Biochemist: An aromatic side chain stands out at this site: a phenylalanine in a loop, with arginines and lysines on either side. The target is a cupin type-2 domain-containing protein from Oceanithermus, and its partner is a 64-residue minibinder.

The target sequence is: MEVRTLRELVRFDAEKKQKIPIFDSPQLYYDLYTLLPGQRQRPFAFKRSDKIVYVLEGVLRASVDGESADLAAGQALRVPAGAVNSLENAGDEPVVALVVVAPHPQCPKRKKARPGLRPGAG

The binder starts as: GLEEIVKDILDDYIDMLTKKDYKEALRRALYKGRKAKSEKEIEKVVLEVLQELSKNNDFTVVDK

This is the structural model for those sequences.
Amino acid sequence: MEVRTLRELVRFDAEKKQKIPIFDSPQLYYDLYTLLPGQRQRPFAFKRSDKIVYVLEGVLRASVDGESADLAAGQALRVPAGAVNSLENAGDEPVVALVVVAPHPQCPKRKKARPGLRPGAG
Amino acid sequence: GLEEIVKDILDDYIDMLTKKDYKEALRRALYKGRKAKSEKEIEKVVLEVLQELSKNNDFTVVDK
Repeated sequence: MEVRTLRELVRFDAEKKQKIPIFDSPQLYYDLYTLLPGQRQRPFAFKRSDKIVYVLEGVLRASVDGESADLAAGQALRVPAGAVNSLENAGDEPVVALVVVAPHPQCPKRKKARPGLRPGAG
Repeated sequence: GLEEIVKDILDDYIDMLTKKDYKEALRRALYKGRKAKSEKEIEKVVLEVLQELSKNNDFTVVDK
């Protein structure tokens, strides 16, 4: 059993948005994001993984495949696999959010054997 | 030094990188960037490394 007290992990940096690990398992990872006003996450996508963003404090502006929304505390966003997302603190208060990525981006891809090709039957 | 500059650049992309991807990107960028003559050349090397990694990994690099 692994327990973390999230408010003890929260830290802000004047220069850059922070990505603070909470849990990292073979199946998924769980991070805190902290953003002071004007800080942002660059746009990118995960090919195979969903990303869930749950806002704990402040208002977080999110864009997913060109569609934008402001997320208040208590709201969650799902970024489906393949969708380009970006995040921004466009307000004047600090933002704290939880981020889950599943399956873990390092999770092995399942390989399917093709039954129609067999080398060298003696 | 080179390592500090590479880490500073990579930290702007940390949200798309697992811990393993970050370490591998750092290793490759330090090697490829050893002959770079400016911070702009180092940034170009880091972006090239990230694009290479994205081909066989789960993230997509989006240019601004």

How do the two meet?

Structural biologist: The binder's first helix lies against target K16, K17, K19, R42 and that phenylalanine, F44, while its C-terminal loop runs along target P43 to K47. Every structure and every effect on binding here is computed rather than measured. Each step mutates the parent sequence, meaning the best binder so far, and is compared with it.

Biochemist: What does D12G+K64E do?

Structural biologist: It scores above the start and becomes the parent sequence. In binder helix 1, position 12 trades a salt bridge with target K16 for a backbone-to-backbone hydrogen bond with target R42. At the binder's tail, K64 has no lasting contact, whereas E64 pairs with target R40 and R42 and rests on P43. Binder D11 also takes over from D8 at target K16. Glycine may let the backbones approach, and glutamate suits a basic surface, but this step cannot divide the credit.

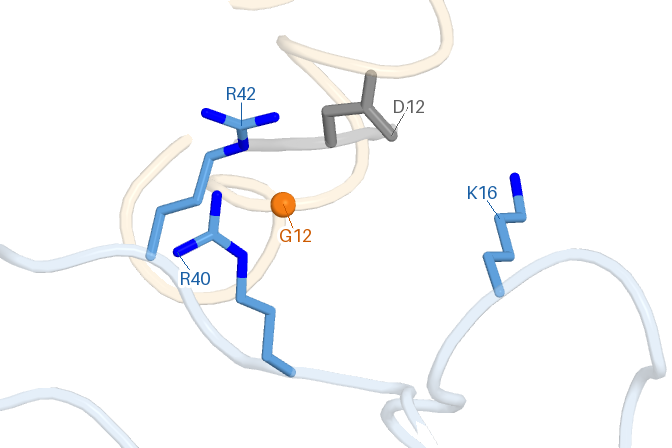
D12G near target K16, R40 and R42, with the old side chain gray, the new residue orange and target residues blue. Each close-up shows one of several predicted models, with close polar atoms joined by dashes; the text counts only contacts that most of the models share.

Biochemist: And D15P+M16I?

Structural biologist: The calculation strongly disfavors it. In the parent sequence, D15 forms a salt bridge with target K17 and hydrogen bonds with Y29 and Y33, while binder M16 lies against target F44 and F46. The variant has no reliable placement. Proline removes the charge and may distort the helix, though isoleucine could contribute too.

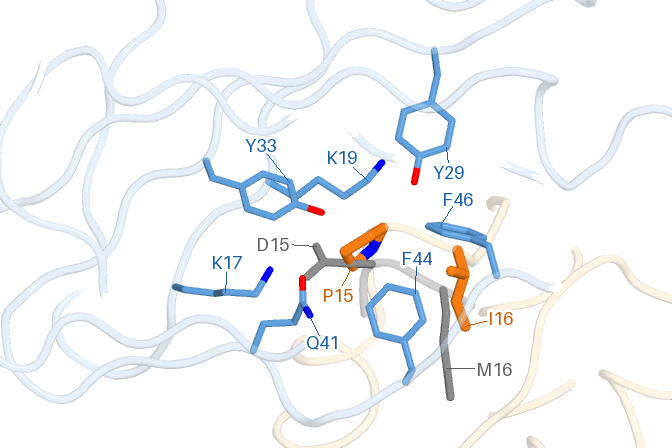
D15P+M16I with target K17, Y33, F44, F46 and their neighbors.

Biochemist: How does I9L+D11Y+N57L fare?

Structural biologist: It scores far below the parent sequence, with no trustworthy bound arrangement. Binder I9 normally leans on target R42, binder D11 pairs with target K16, and the backbone of binder N57 bonds to target K47. Tyrosine cannot keep that salt bridge, but any of the mutations might be responsible.

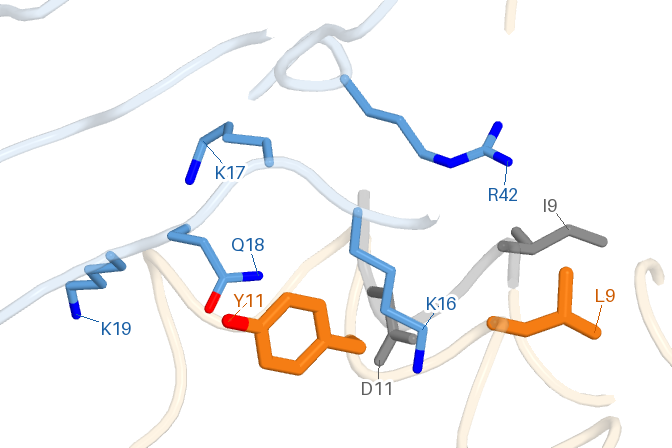
I9L+D11Y beside target K16, K17, Q18, K19 and R42.

Biochemist: What about G12A+I14L+D58Q?

Structural biologist: This is heavily disfavored, and the binder's position becomes uncertain. Alanine adds a methyl group where binder G12 meets the backbone of target R42, and glutamine removes the charge that binder D58 offers target R48. Both are plausible costs. Binder I14 only grazes target K19, so it has less to lose.

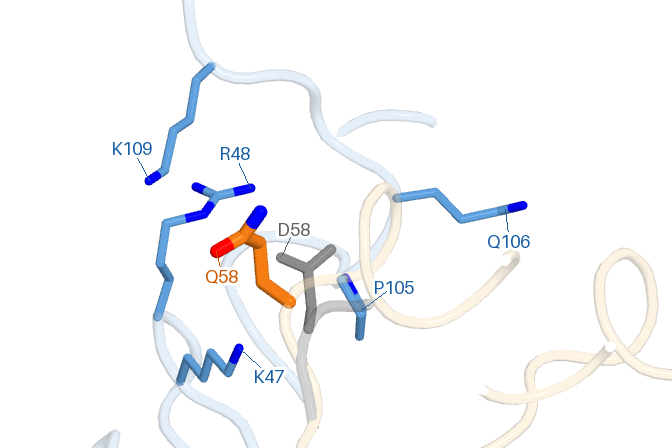
D58Q among target K47, R48, P105, Q106 and K109.

Biochemist: What happens with M16A alone?

Structural biologist: The calculation favors it, and it is carried forward. Methionine reaches from helix 1 to target F44 and F46, while alanine touches only F44. Binder D15 also loses its backbone bond to target Y29. Since less contact does better, I infer that a small side chain lets the helix sit more comfortably against the aromatic patch.

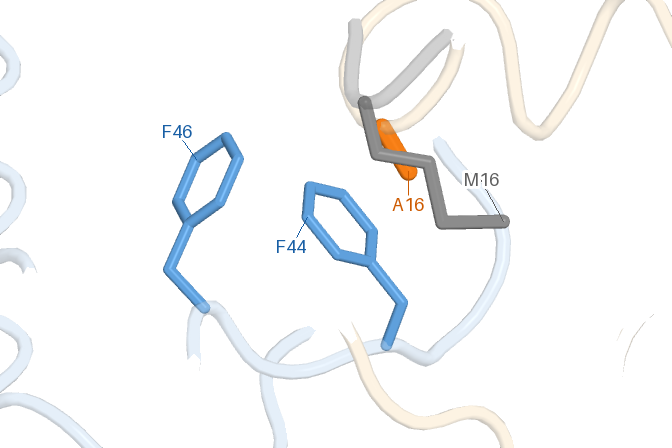
M16A facing target F44 and F46.

Biochemist: Does D11E make a difference?

Structural biologist: Yes, it scores below the parent sequence, so aspartate stays. Either acid lies against target K16 and forms a salt bridge with it, so the contacts leave the drop unexplained.

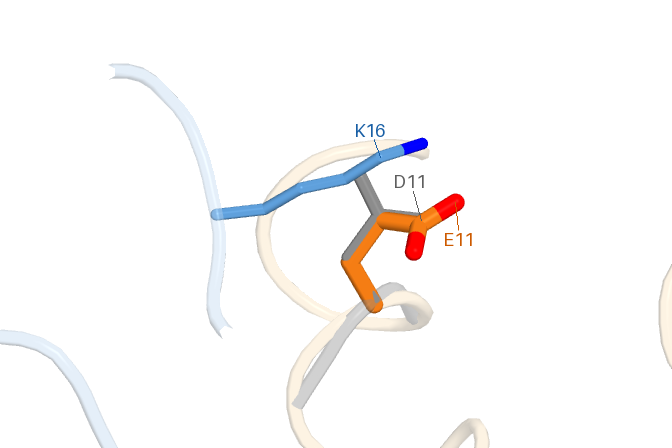
D11E next to target K16.

Biochemist: And I14Q?

Structural biologist: That mutation is favored and joins the parent sequence. Isoleucine in helix 1 merely brushes target K17 and K19, whereas glutamine hydrogen bonds to the backbone of K17. An amide probably makes better use of this polar edge than a hydrocarbon can.

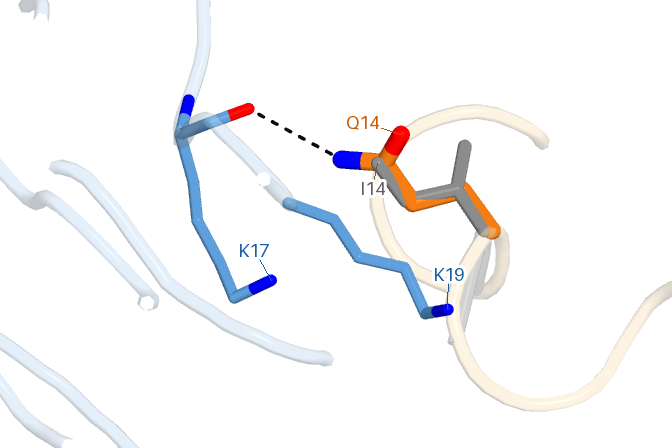
I14Q alongside target K17 and K19.

Biochemist: Where does A16M+G33A+E64K land?

Structural biologist: Far below the parent sequence. Methionine again reaches target F46 as well as F44. Binder position 33, in helix 2, and position 64 have no persistent target contact before or after. The earlier M16A result makes methionine a suspect, but altered internal packing or a positive tail near a basic surface could add to the loss.

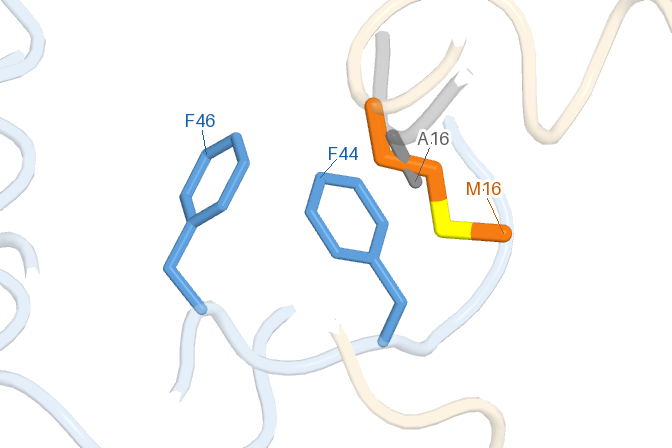
A16M opposite target F44 and F46.

Biochemist: What comes of K55Y?

Structural biologist: It is disfavored by the calculation. Lysine and tyrosine at this helix 3 position both just skim target K47, so the ring gains no real packing. Elsewhere, binder D15 loses its hydrogen bond to target Y33, though that need not be the cause.

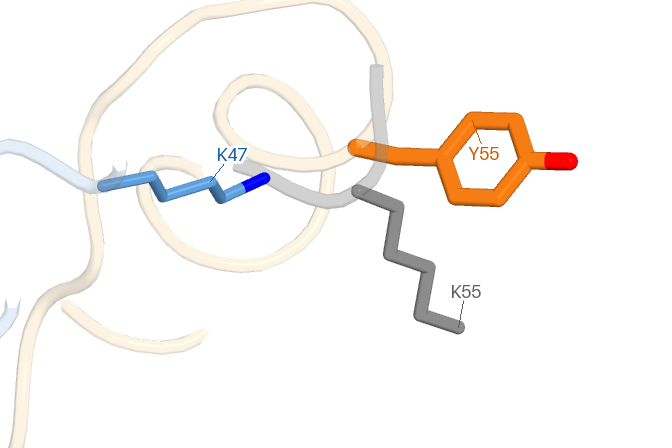
K55Y near target K47.

Biochemist: How about Q14R+T18N+D58E?

Structural biologist: The combination scores below the parent sequence. Binder R14 gives up the bond to target K17's backbone and puts a positive charge near target K16. In the loop after helix 1, N18 makes less contact with target Q106 than threonine does. Binder E58 keeps the backbone bond to target K47 but switches its salt bridge from R48 to K109. Repulsion is a reasonable explanation, although it isn't isolated.

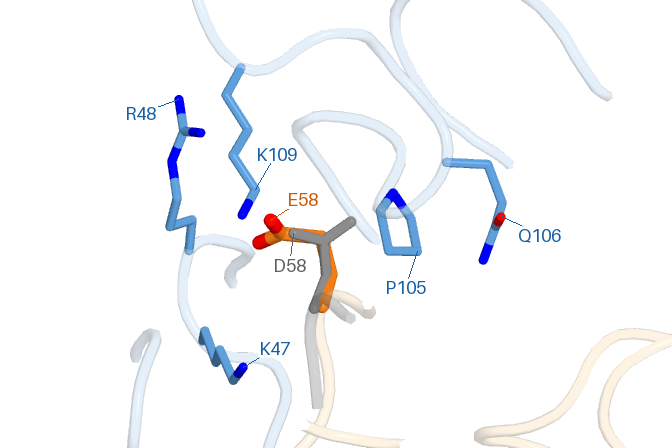
D58E with target K47, R48, P105, Q106 and K109.

Biochemist: And D15H+N57Y?

Structural biologist: It is strongly disfavored, and no dependable complex emerges. Histidine lacks the negative charge with which binder D15 engages target K17, and may fit poorly beside Y33 and F44. Tyrosine could also disturb the binder loop where N57 bonds to target K47.

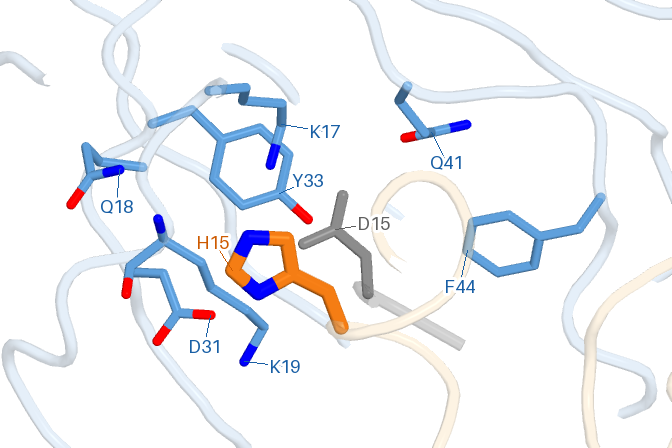
D15H laid onto the parent's pose, near target K17, K19, Y33 and F44.

Biochemist: What does L26Y+L47I+T60I give?

Structural biologist: It scores above the parent sequence, and all three mutations are kept. In the binder's terminal loop, I60 preserves threonine's backbone bond to target A45 and its contact with K47, and adds packing against A45. That nonpolar contact may help. Binder positions 26 and 47, in helices 2 and 3, make no sustained target contact but could matter through the fold. The gain comes despite binder D15 losing its hydrogen bond to target Y33.

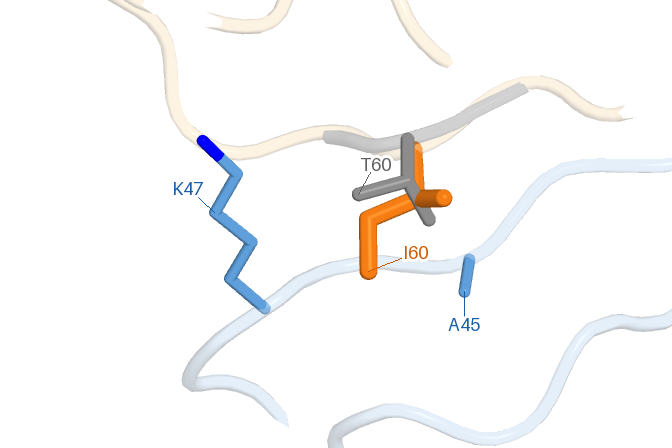
T60I beside target A45 and K47.

Biochemist: What is the result for D15E+A16E?

Structural biologist: It falls far below the parent sequence. Binder E15 retains the salt bridge to target K17 but leaves Y33 and F44. Binder E16 pairs with target K17 and K51, bonds to Y33 and lies against Q41 and F44. Those additions look attractive, but stripping water from a large charged group in alanine's place may cost more than they return.

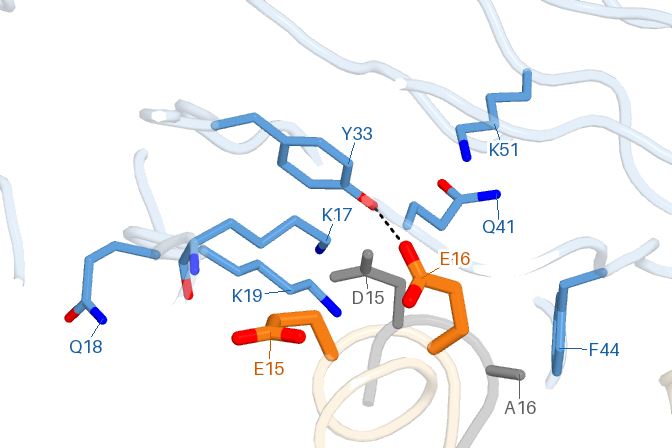
D15E+A16E amid target K17, K19, Y33, Q41, F44 and K51.

Biochemist: And Y13E+D15Q+F59E?

Structural biologist: The calculation disfavors it by a wide margin, and the binder docks differently. Binder position 13 leaves target R42 for salt bridges with K19 and K51. Binder Q15 loses the pairing with target K17 and bonds to K19 and Q106, while binder E59 has only a glancing contact with target K109. The new contacts belong to another arrangement, so they cannot be read as additions to the old interface.

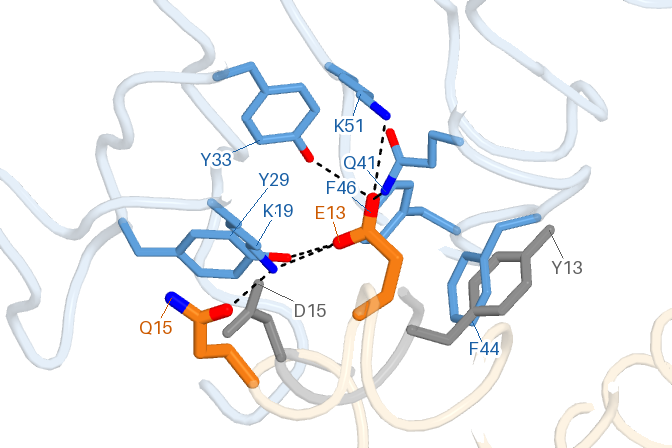
Y13E+D15Q with the old binder laid onto the new pose, near target K19, Y29, Y33, F44 and K51.

Biochemist: How does D15W+S54T compare?

Structural biologist: It scores far below the parent sequence and cannot be placed with confidence. Tryptophan removes the charge facing target K17 and probably crowds Y33 and F44. Threonine might also unsettle helix 3, where binder S54's backbone bonds to target K47.

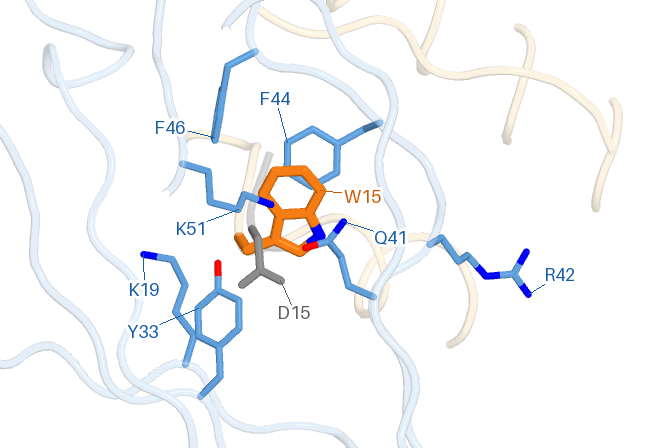
D15W overlaid on the parent's pose, with target K19, Y33, Q41, F44 and F46.

Biochemist: What about G12N by itself?

Structural biologist: That is sharply disfavored, leaving no convincing docked structure. This isolates binder position 12, where glycine bonds backbone to backbone with target R42. A side chain there probably obstructs the close approach.

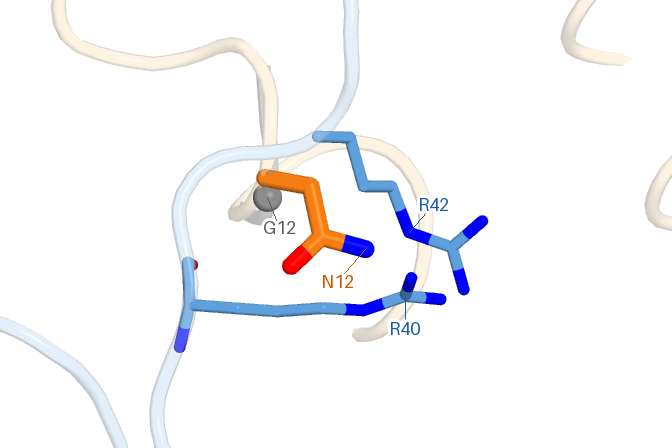
G12N superimposed on the parent's pose, beside target R40 and R42.

Biochemist: And G12D+Q51K+E64K?

Structural biologist: The variant scores far below the parent sequence. Binder D12 gains a salt bridge with target R42 but loses the backbone bond. Binder K64 gives up contact with target P43, and position 51 in helix 3 has no stable target partner either way. Binder Q14 also loses its bond to target K17, and binder D15 comes near the like charge of target D31. This fits a preference for glycine, though the mutations aren't separated.

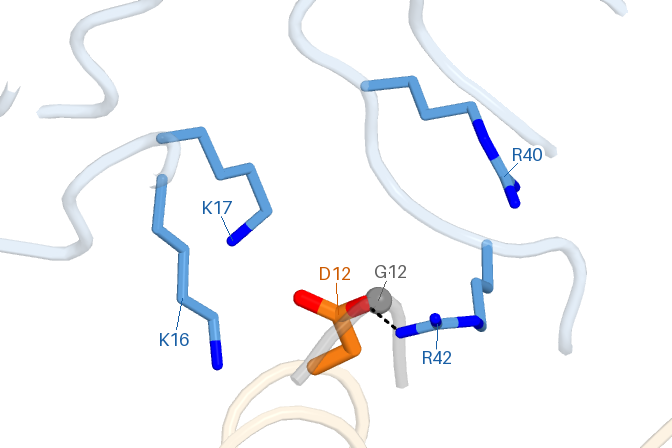
G12D with target K16, K17, R40 and R42.

Biochemist: What does D11N+K55F+I60L do?

Structural biologist: It is disfavored, so the parent sequence stands. Binder N11 still touches target K16 but forms no salt bridge, and binder F55, like lysine, hardly reaches target K47. Binder L60 keeps the backbone bond to target A45 without isoleucine's packing on it. Either lost interaction could contribute.

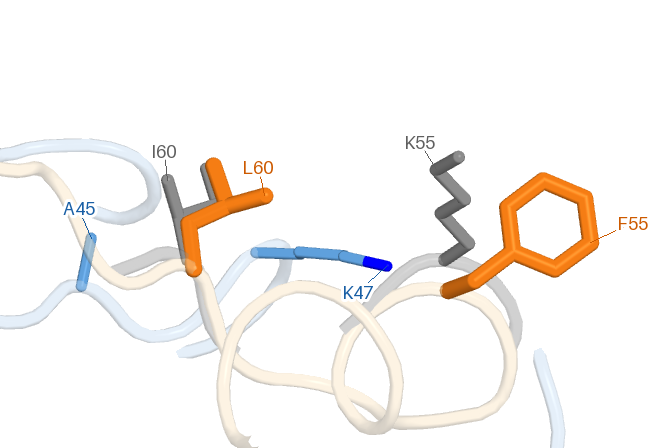
K55F+I60L near target A45 and K47.

Biochemist: Which design comes out best overall?

Structural biologist: The one carrying D12G+I14Q+M16A+L26Y+L47I+T60I+K64E. It scores far above the start, and its interface is predicted with confidence.

Its sequence is: GLEEIVKDILDGYQDALTKKDYKEAYRRALYKGRKAKSEKEIEKVVIEVLQELSKNNDFIVVDE

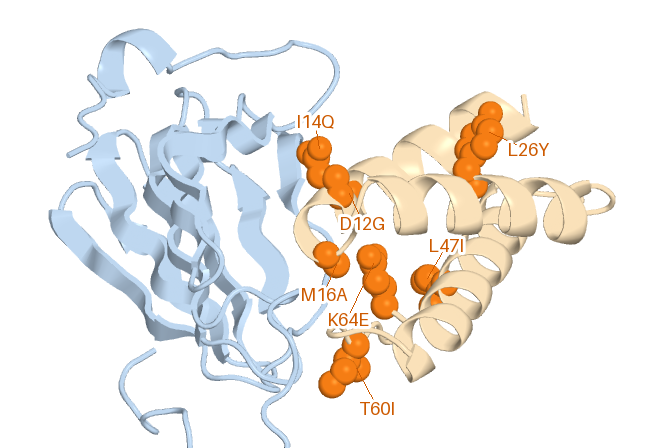
The whole final complex, with the target pale blue, the binder pale orange and side chains that differ from the start as orange spheres.

Biochemist: So what does this target want from a binder?

Structural biologist: The predictions favor a first helix with small residues at close approaches and short acids facing lysines. That means glycine at binder position 12 for the backbone of target R42, alanine at 16 against target F44, aspartate at 11 for target K16, and glutamine at 14 for the backbone of target K17. Binder D15, paired with target K17 beside Y33 and F44, also looks important: every replacement scores far lower, though always alongside other mutations.

In the binder's terminal loop, the favored design makes backbone bonds to target A45 and K47, with D58 pairing with target R48, I60 covering target A45 and V62 against target V84. It also carries glutamate at 64, although none of these choices is tested alone. The predictions argue against a side chain at binder position 12, bulk at 16, positive charge at 14, and lengthening or neutralizing the interface aspartates, even when a variant offers extra contacts.